# A nanobody against a DRTGG domain-containing protein

The binder covers a mostly helical surface of a DRTGG domain-containing protein from Erysipelotrichaceae. Leucine and methionine side chains lie here among polar and charged residues, with loops at the margins. The binder is a nanobody of 125 residues that approaches with its three variable loops, CDR1, CDR2 and CDR3.

Target sequence: MRADEITGAVHAVTLHTADAGWKEKEYSAAFATDLMSDALAMIQKSPESTVLITGLCNAQVLRTAEMLDVNLVIIVRGKHLSDLDLSIADEMNISLFSTDLTMYETCGILYEKGLHGI

Starting nanobody: QVQLQESGGGTVQPGGSLKLSCSAAPEYFSRLVLSGWFRQAPGQEREFVAGIIKVNGKTYYADSVKGRFTISRDNAMNAVYLQMNSVKAEDTAVYYCAALSADDDEYNDYLYAYWGQGTQVTVSS

Folding the sequences together gives this model.
């Protein structure tokens, strides 16, 4: 599933985009958690094609994504990062989006479209 | 509870080498998802030195140690190592092992929840 299809499906607004070509990147799985220790434990296979979905909205999400080589993050419940935290995303080549949907709604929509768990 | 045991500290001449070890009991070590080293010199704040991620083996270094220090993880020995090469007087500090377990429900802003007691490294001129 392409990044622009994923973000469109959940009506996400852009917080930050990676390098040119982010829209065409393909993703095969998603993982949803509010605990970054779970992300670090569970995201093992194909992190570059795994979407991280979280209600956590701070620099810790970006650091965890960088550590795992995850490059697409969706923040749920309409949260936004500060300008300082967004400058960190630019250095890490991470595409970051926000949706007004809840985590369950976001996961449900994407799962129905064939983006399954890890 | 996770208990981290540092070893390998001591006195080393400038330009020399030293290897630090951090271990935990096997049942706890296998659950550490993030491991690292920090250091604190007298009158200074504790600073990050190096980190390693269990799941992908990726390593991170402070700019001050890049190219001189190497962090590694040995699952068979239940240990994380810091190989210190080309040491300088500015490397003199107490070195702390730090980690995050997969079982942690809480973490601080730096993600590290567990800390060792520290081991002294002294670079003597």

All structures and outcomes here are computed predictions, untested by experiment. Numbering runs sequentially along each chain rather than following an antibody scheme. Mutations always belong to the binder, and each variant is built on and compared with the running best, initially the starting nanobody.

## Binder positions 60, 102 and 107

The first variant, Y60L, is expected to be a weaker binder. The original CDR2 tyrosine rests against target M67 and hydrogen-bonds to the backbone of target E66 and M67. Leucine cannot make these bonds, which may matter, although the variant's position on the target is too uncertain to tell.

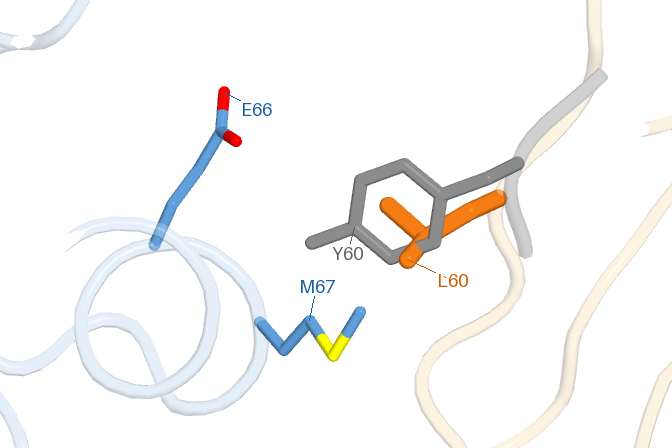
Y60L beside target E66 and M67, with the old side chain in gray, the new one in orange and target residues in blue. These views use one predicted model apiece and draw its polar contacts as dashes; some don't hold up in repeat predictions, and the text doesn't count them.

Y107L, in CDR3, is predicted to leave binding about the same. The tyrosine lies against target L56, whereas leucine finds no consistent partner, so that contact appears dispensable. The starting design remains the running best.

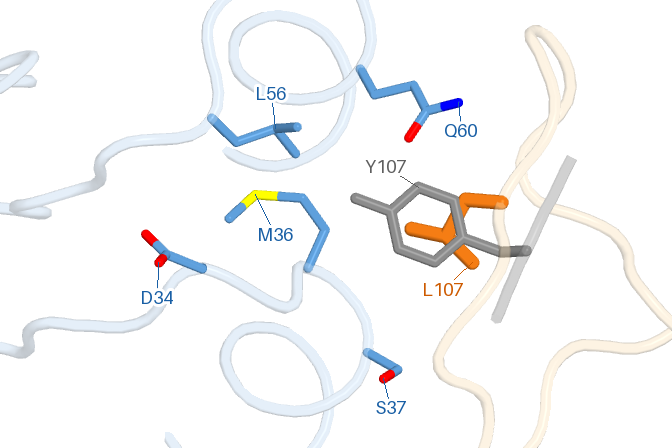
Y107L with target D34, M36, S37, L56 and Q60.

Combining Y60L, A102I and Y107F is predicted to improve binding. Binder L60 now nestles against target E66 and M67 without the tyrosine's hydrogen bonds. Binder I102 leans on target D38, which alanine only grazed, while F107 leaves target L56 and brushes target Q60. Elsewhere, binder I53 gains target L40 and L68, and binder V55 gains target A41, though binder L111 loses target M67.

A closer nonpolar fit around CDR2 may explain the gain, but no single mutation can be credited. The effect of Y60L evidently depends on its context. All three are carried forward.

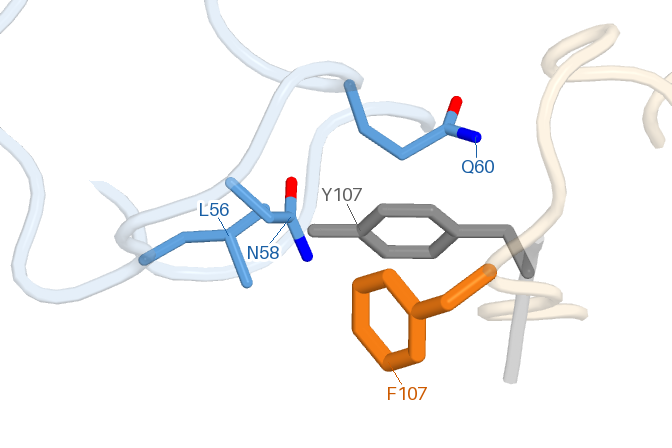
Y107F with target L56, N58 and Q60, the old binder being superimposed on the new pose.

## The patch at target L40 and its rim

I53L is expected to help, and it joins the running best. Both isomers touch target L40, M67 and L68, a hydrophobic patch suited to an aliphatic side chain. Leucine branches farther from the backbone and may fit it more comfortably. The contacts alone do not explain the gain, since binder V33 and L34 lose target L40, and binder D109 loses a backbone hydrogen bond to target R63.

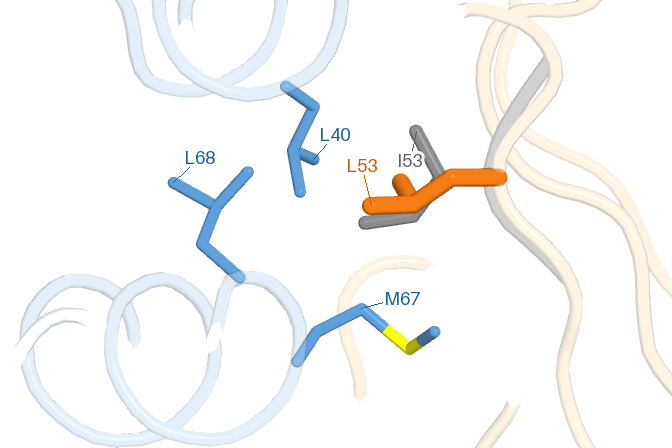
I53L with target L40, M67 and L68.

Little change in binding is expected from I102H with D104Q. Binder I102 by now only skims the target, whereas histidine hydrogen-bonds to target D38 and touches A41. Position 104 keeps its bond to target S37, which uses the binder's backbone and so survives the substitution. The gains may be offset as binder D103 nears the similarly charged target D38 and binder F107 loses contact with target Q60. Neither mutation is kept.

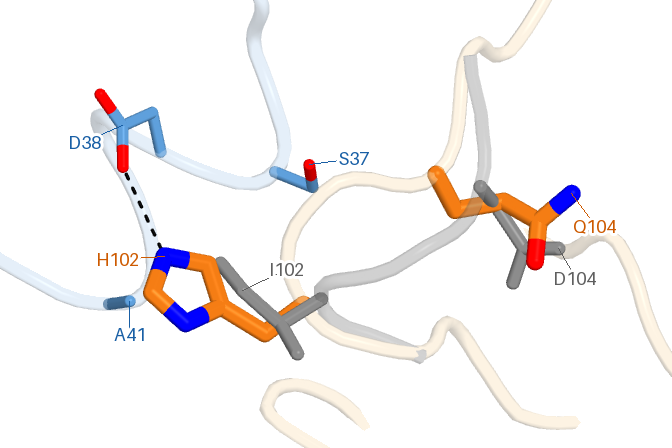
I102H and D104Q with target S37, D38 and A41.

The variant carrying V33I and V55G is expected to be a stronger binder and becomes the running best. In CDR1, the larger isoleucine retains target A41 and also reaches S37. In CDR2, glycine gives up valine's contact with target A41 and scarcely meets Q44. Better filling at position 33 or greater backbone freedom at 55 could be responsible.

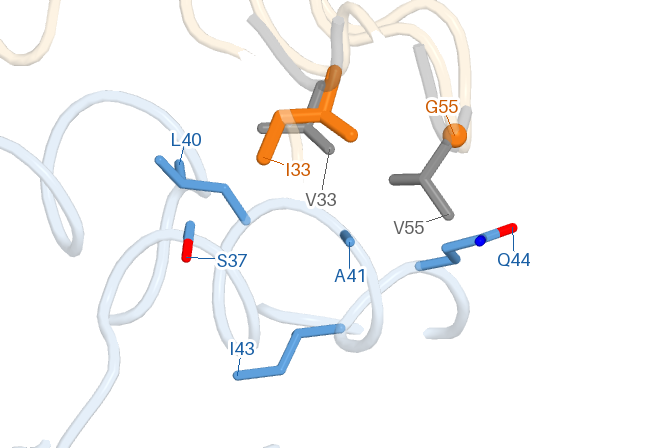
V33I and V55G with target S37, L40, A41, I43 and Q44.

I33L is predicted to impair binding, so isoleucine stays. Leucine touches the same target residues, S37 and A41, but binder L100 loses its contact with S37. Isoleucine's branch near the backbone may better support the packing between CDR1 and CDR3.

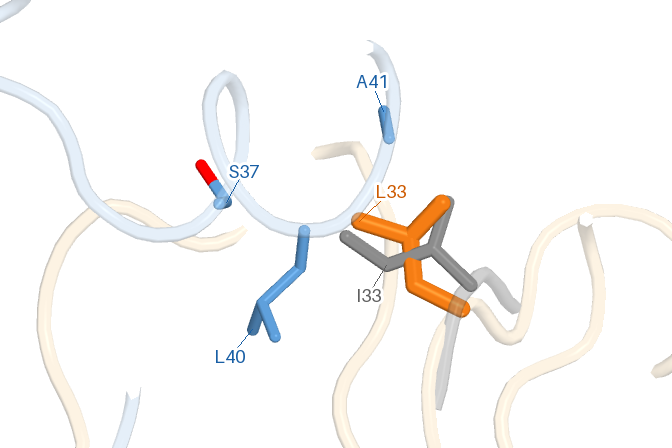
I33L with target S37, L40 and A41.

## The helix from target Q60 to M67 and its surroundings

T59G together with D105R is expected to hurt badly. In the running best, binder T59 has only slight contact with target M67, and binder D105 lies against target L35. The variant cannot be placed reliably. Glycine may loosen the strand leading to binder L60, or the long, positive arginine may not suit the site of an aspartate. Both are discarded.

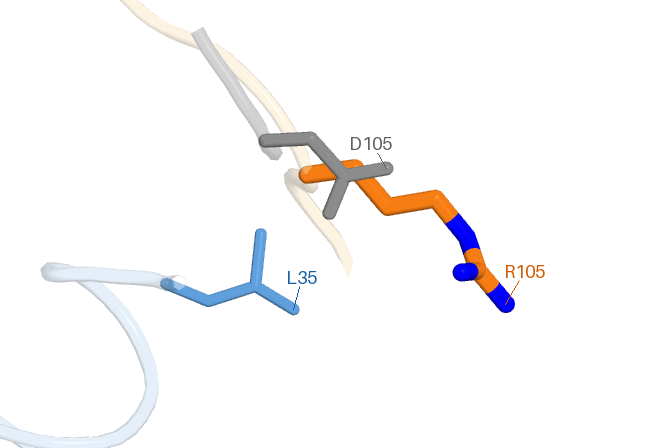
D105R beside target L35.

A much weaker binder is also expected from S101N with L111F, and the pair is dropped. Position 101 stays at the fringe of target S37. Binder L111 sits against target Q60, R63 and T64, whereas phenylalanine keeps R63 and trades the others for L40 and M67. The ring may be too bulky for leucine's seat on the helix, though its effect is not isolated.

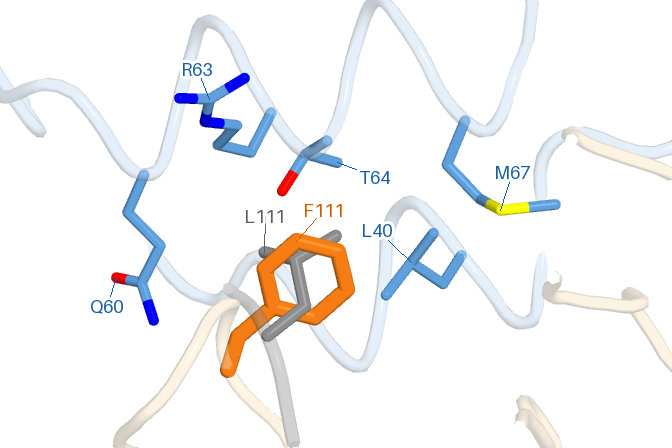
L111F with target L40, Q60, R63, T64 and M67.

Pairing L60R with F107Y is predicted to impair binding, leaving the running best unchanged. Arginine still lies against target E66 and M67, without forming a salt bridge to the glutamate. Tyrosine, like phenylalanine at this stage, touches target M36 and Q60 and hydrogen-bonds to Q60 through its backbone. The unchanged contacts offer no explanation, although both mutations add polar groups beside a methionine.

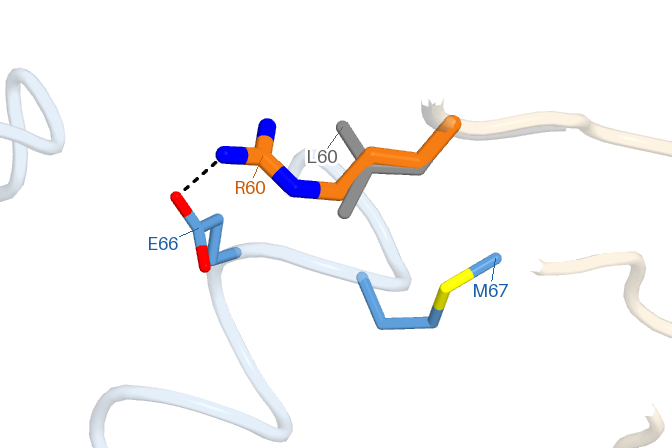
L60R with target E66 and M67.

## The CDR2 and CDR3 faces

L53N with N56K is expected to give a far weaker binder and is not retained. Binder L53 had covered target L40, M67 and L68, while binder N56 had touched target Q44 and hydrogen-bonded to its backbone. No dependable pose emerges. Asparagine is a poor chemical match for the hydrophobic patch, and the longer lysine may be unable to reproduce the bond.

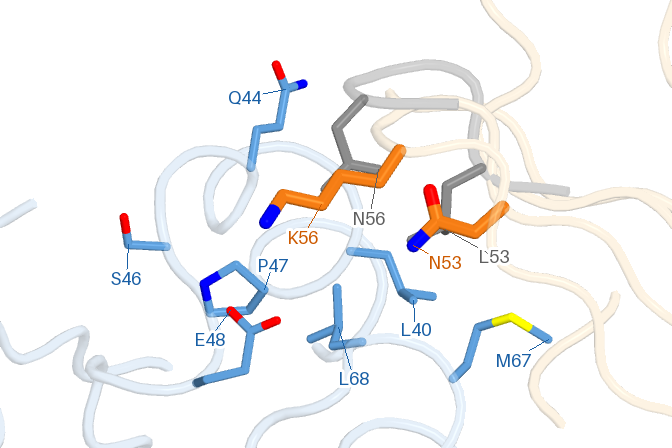
L53N and N56K with target L40, Q44, S46, P47, E48, M67 and L68.

The combination of L60F and I102S is predicted to impair binding severely, and it too is set aside. Binder L60 had fitted against target E66 and M67, with I102 only loosely near target S37, D38 and A41. The new arrangement is uncertain, so a poorly fitting ring at 60 cannot be distinguished from lost bulk at 102.

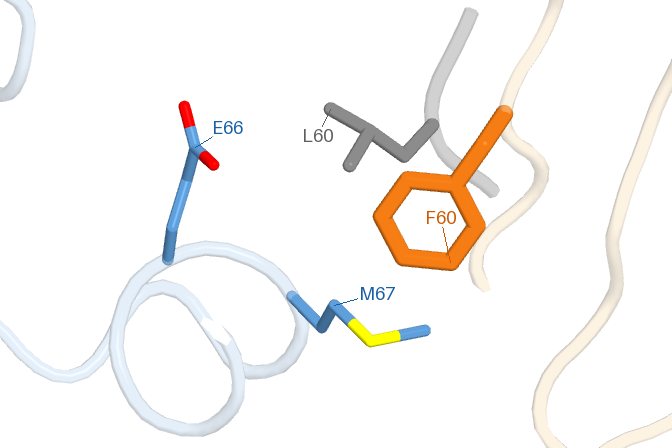
L60F with target E66 and M67.

Together, L53P, N108F and L111F are expected to hurt greatly, and none is kept. They replace the leucines facing the target's L40 patch and its Q60, R63 and T64, along with an asparagine that hardly reaches Q60. The complex is not convincingly resolved. Proline could distort CDR2, and the added rings could crowd CDR3.

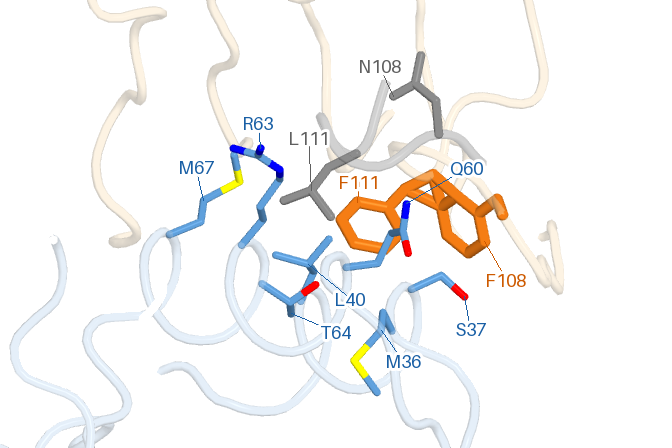
L111F and N108F with target M36, S37, L40, Q60, R63, T64 and M67.

L60F with F107M is predicted to impair binding sharply. Methionine preserves the contacts of binder F107 and adds target S37, but phenylalanine at 60 keeps only target M67. Along CDR2, L53 loses target L68, N56 loses its bond to target Q44, and K58 loses target D69. The ring may displace this loop, outweighing new contacts made by binder I102 and L111. The running best stands.

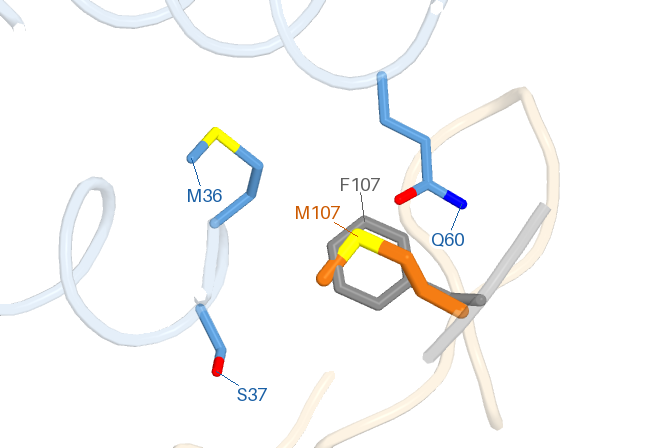
F107M with target M36, S37 and Q60.

A far weaker binder is expected when G51N accompanies D105T, so neither is adopted. Asparagine presses against target M67, which glycine scarcely touched, and threonine keeps aspartate's contact with target L35. Binder N56 again loses its bond to the backbone of target Q44, suggesting that a side chain at 51 may shift CDR2.

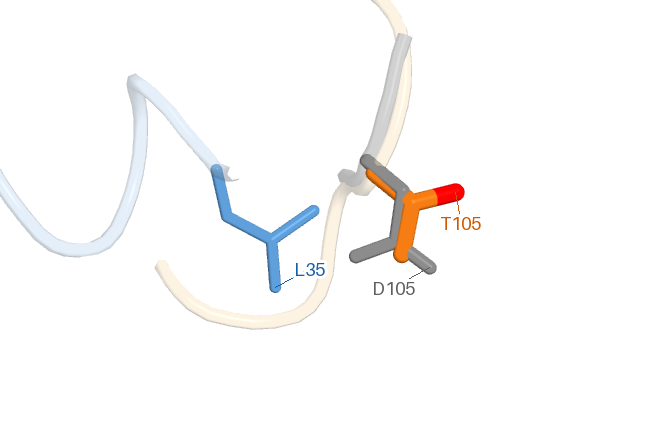
D105T beside target L35.

G51R with N56W is expected to hurt considerably and is also passed over. Large side chains replace the glycine near target M67 and the asparagine bonded to target Q44. Crowding at either site is plausible, but the pose is too doubtful to confirm it.

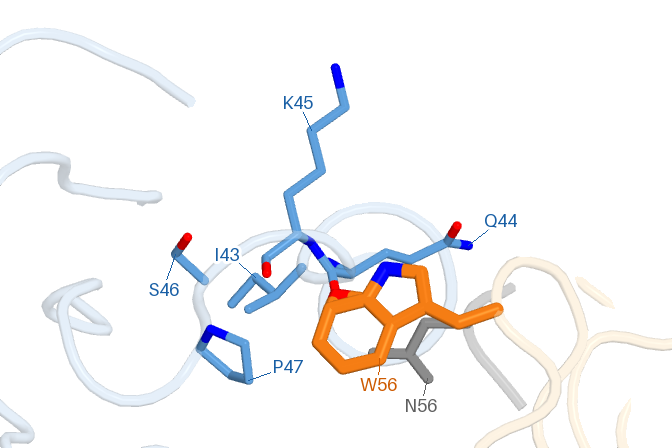
N56W with target I43, Q44, K45, S46 and P47.

N108G with Y110D is predicted to improve binding greatly, and both are carried forward. Position 108 only grazes target Q60 before and after, and position 110 has no persistent partner in either form. The visible gain is that binder F107 reaches target S37. Direct contacts explain little here. Glycine's flexibility or the replacement of a bulky ring may let CDR3 settle differently.

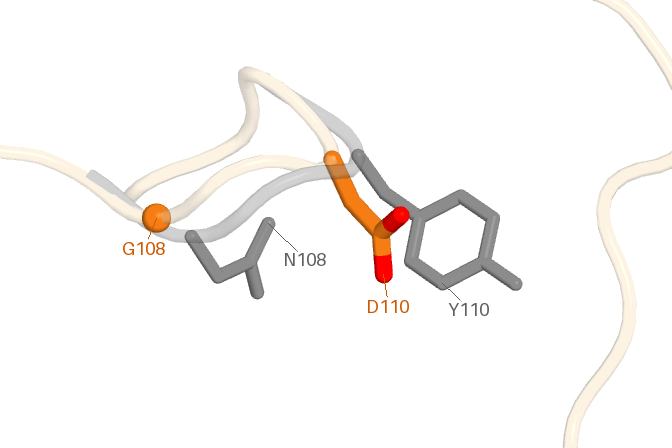
N108G and Y110D, with no target residue near enough to be drawn.

## The resulting interface

This last variant is the best overall. It carries V33I, I53L, V55G, Y60L, A102I, Y107F, N108G and Y110D, has a confidently modelled interface, and is expected to be a much stronger binder than the starting nanobody.

Final nanobody: QVQLQESGGGTVQPGGSLKLSCSAAPEYFSRLILSGWFRQAPGQEREFVAGILKGNGKTLYADSVKGRFTISRDNAMNAVYLQMNSVKAEDTAVYYCAALSIDDDEFGDDLYAYWGQGTQVTVSS

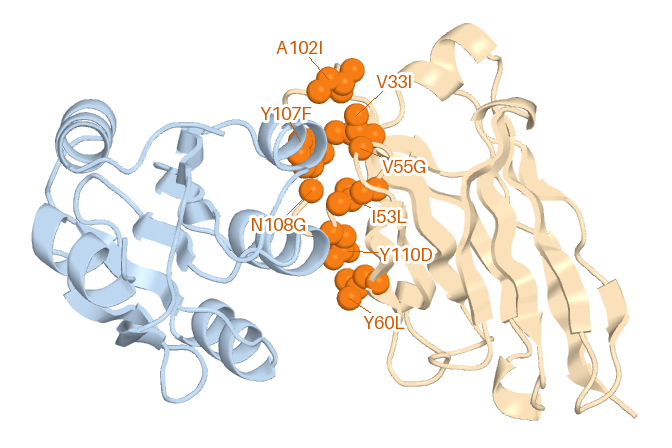
The final complex, with the target in pale blue, the binder in pale orange and side chains that differ from the start as orange spheres.

The predictions favor aliphatic side chains over the target's hydrophobic center. Binder L53 covers target L40, M67 and L68, supported by binder L34 and L60 at M67, while binder L111 sits against target Q60, R63 and T64. Near target S37 and A41, isoleucine is preferred to leucine at binder position 33. Within single comparisons, positions 33 and 53 thus favor opposite isomers, so shape matters as well as hydrophobicity.

Around this center, the favored design keeps binder N56 bonded to the backbone of target Q44, and binder F107 against target M36, S37 and Q60. The backbones of binder positions 104 and 107 bond to target S37 and Q60, respectively. Glycines at binder positions 55 and 108 and aspartate at 110 accompany predicted gains, though each arrives with another mutation.

The predictions argue against phenylalanine at binder positions 60 and 111, arginine at 60, asparagine or proline at 53, and replacing binder G51, N56 or D105. These cautions all come from combined mutations, so the share of each remains uncertain.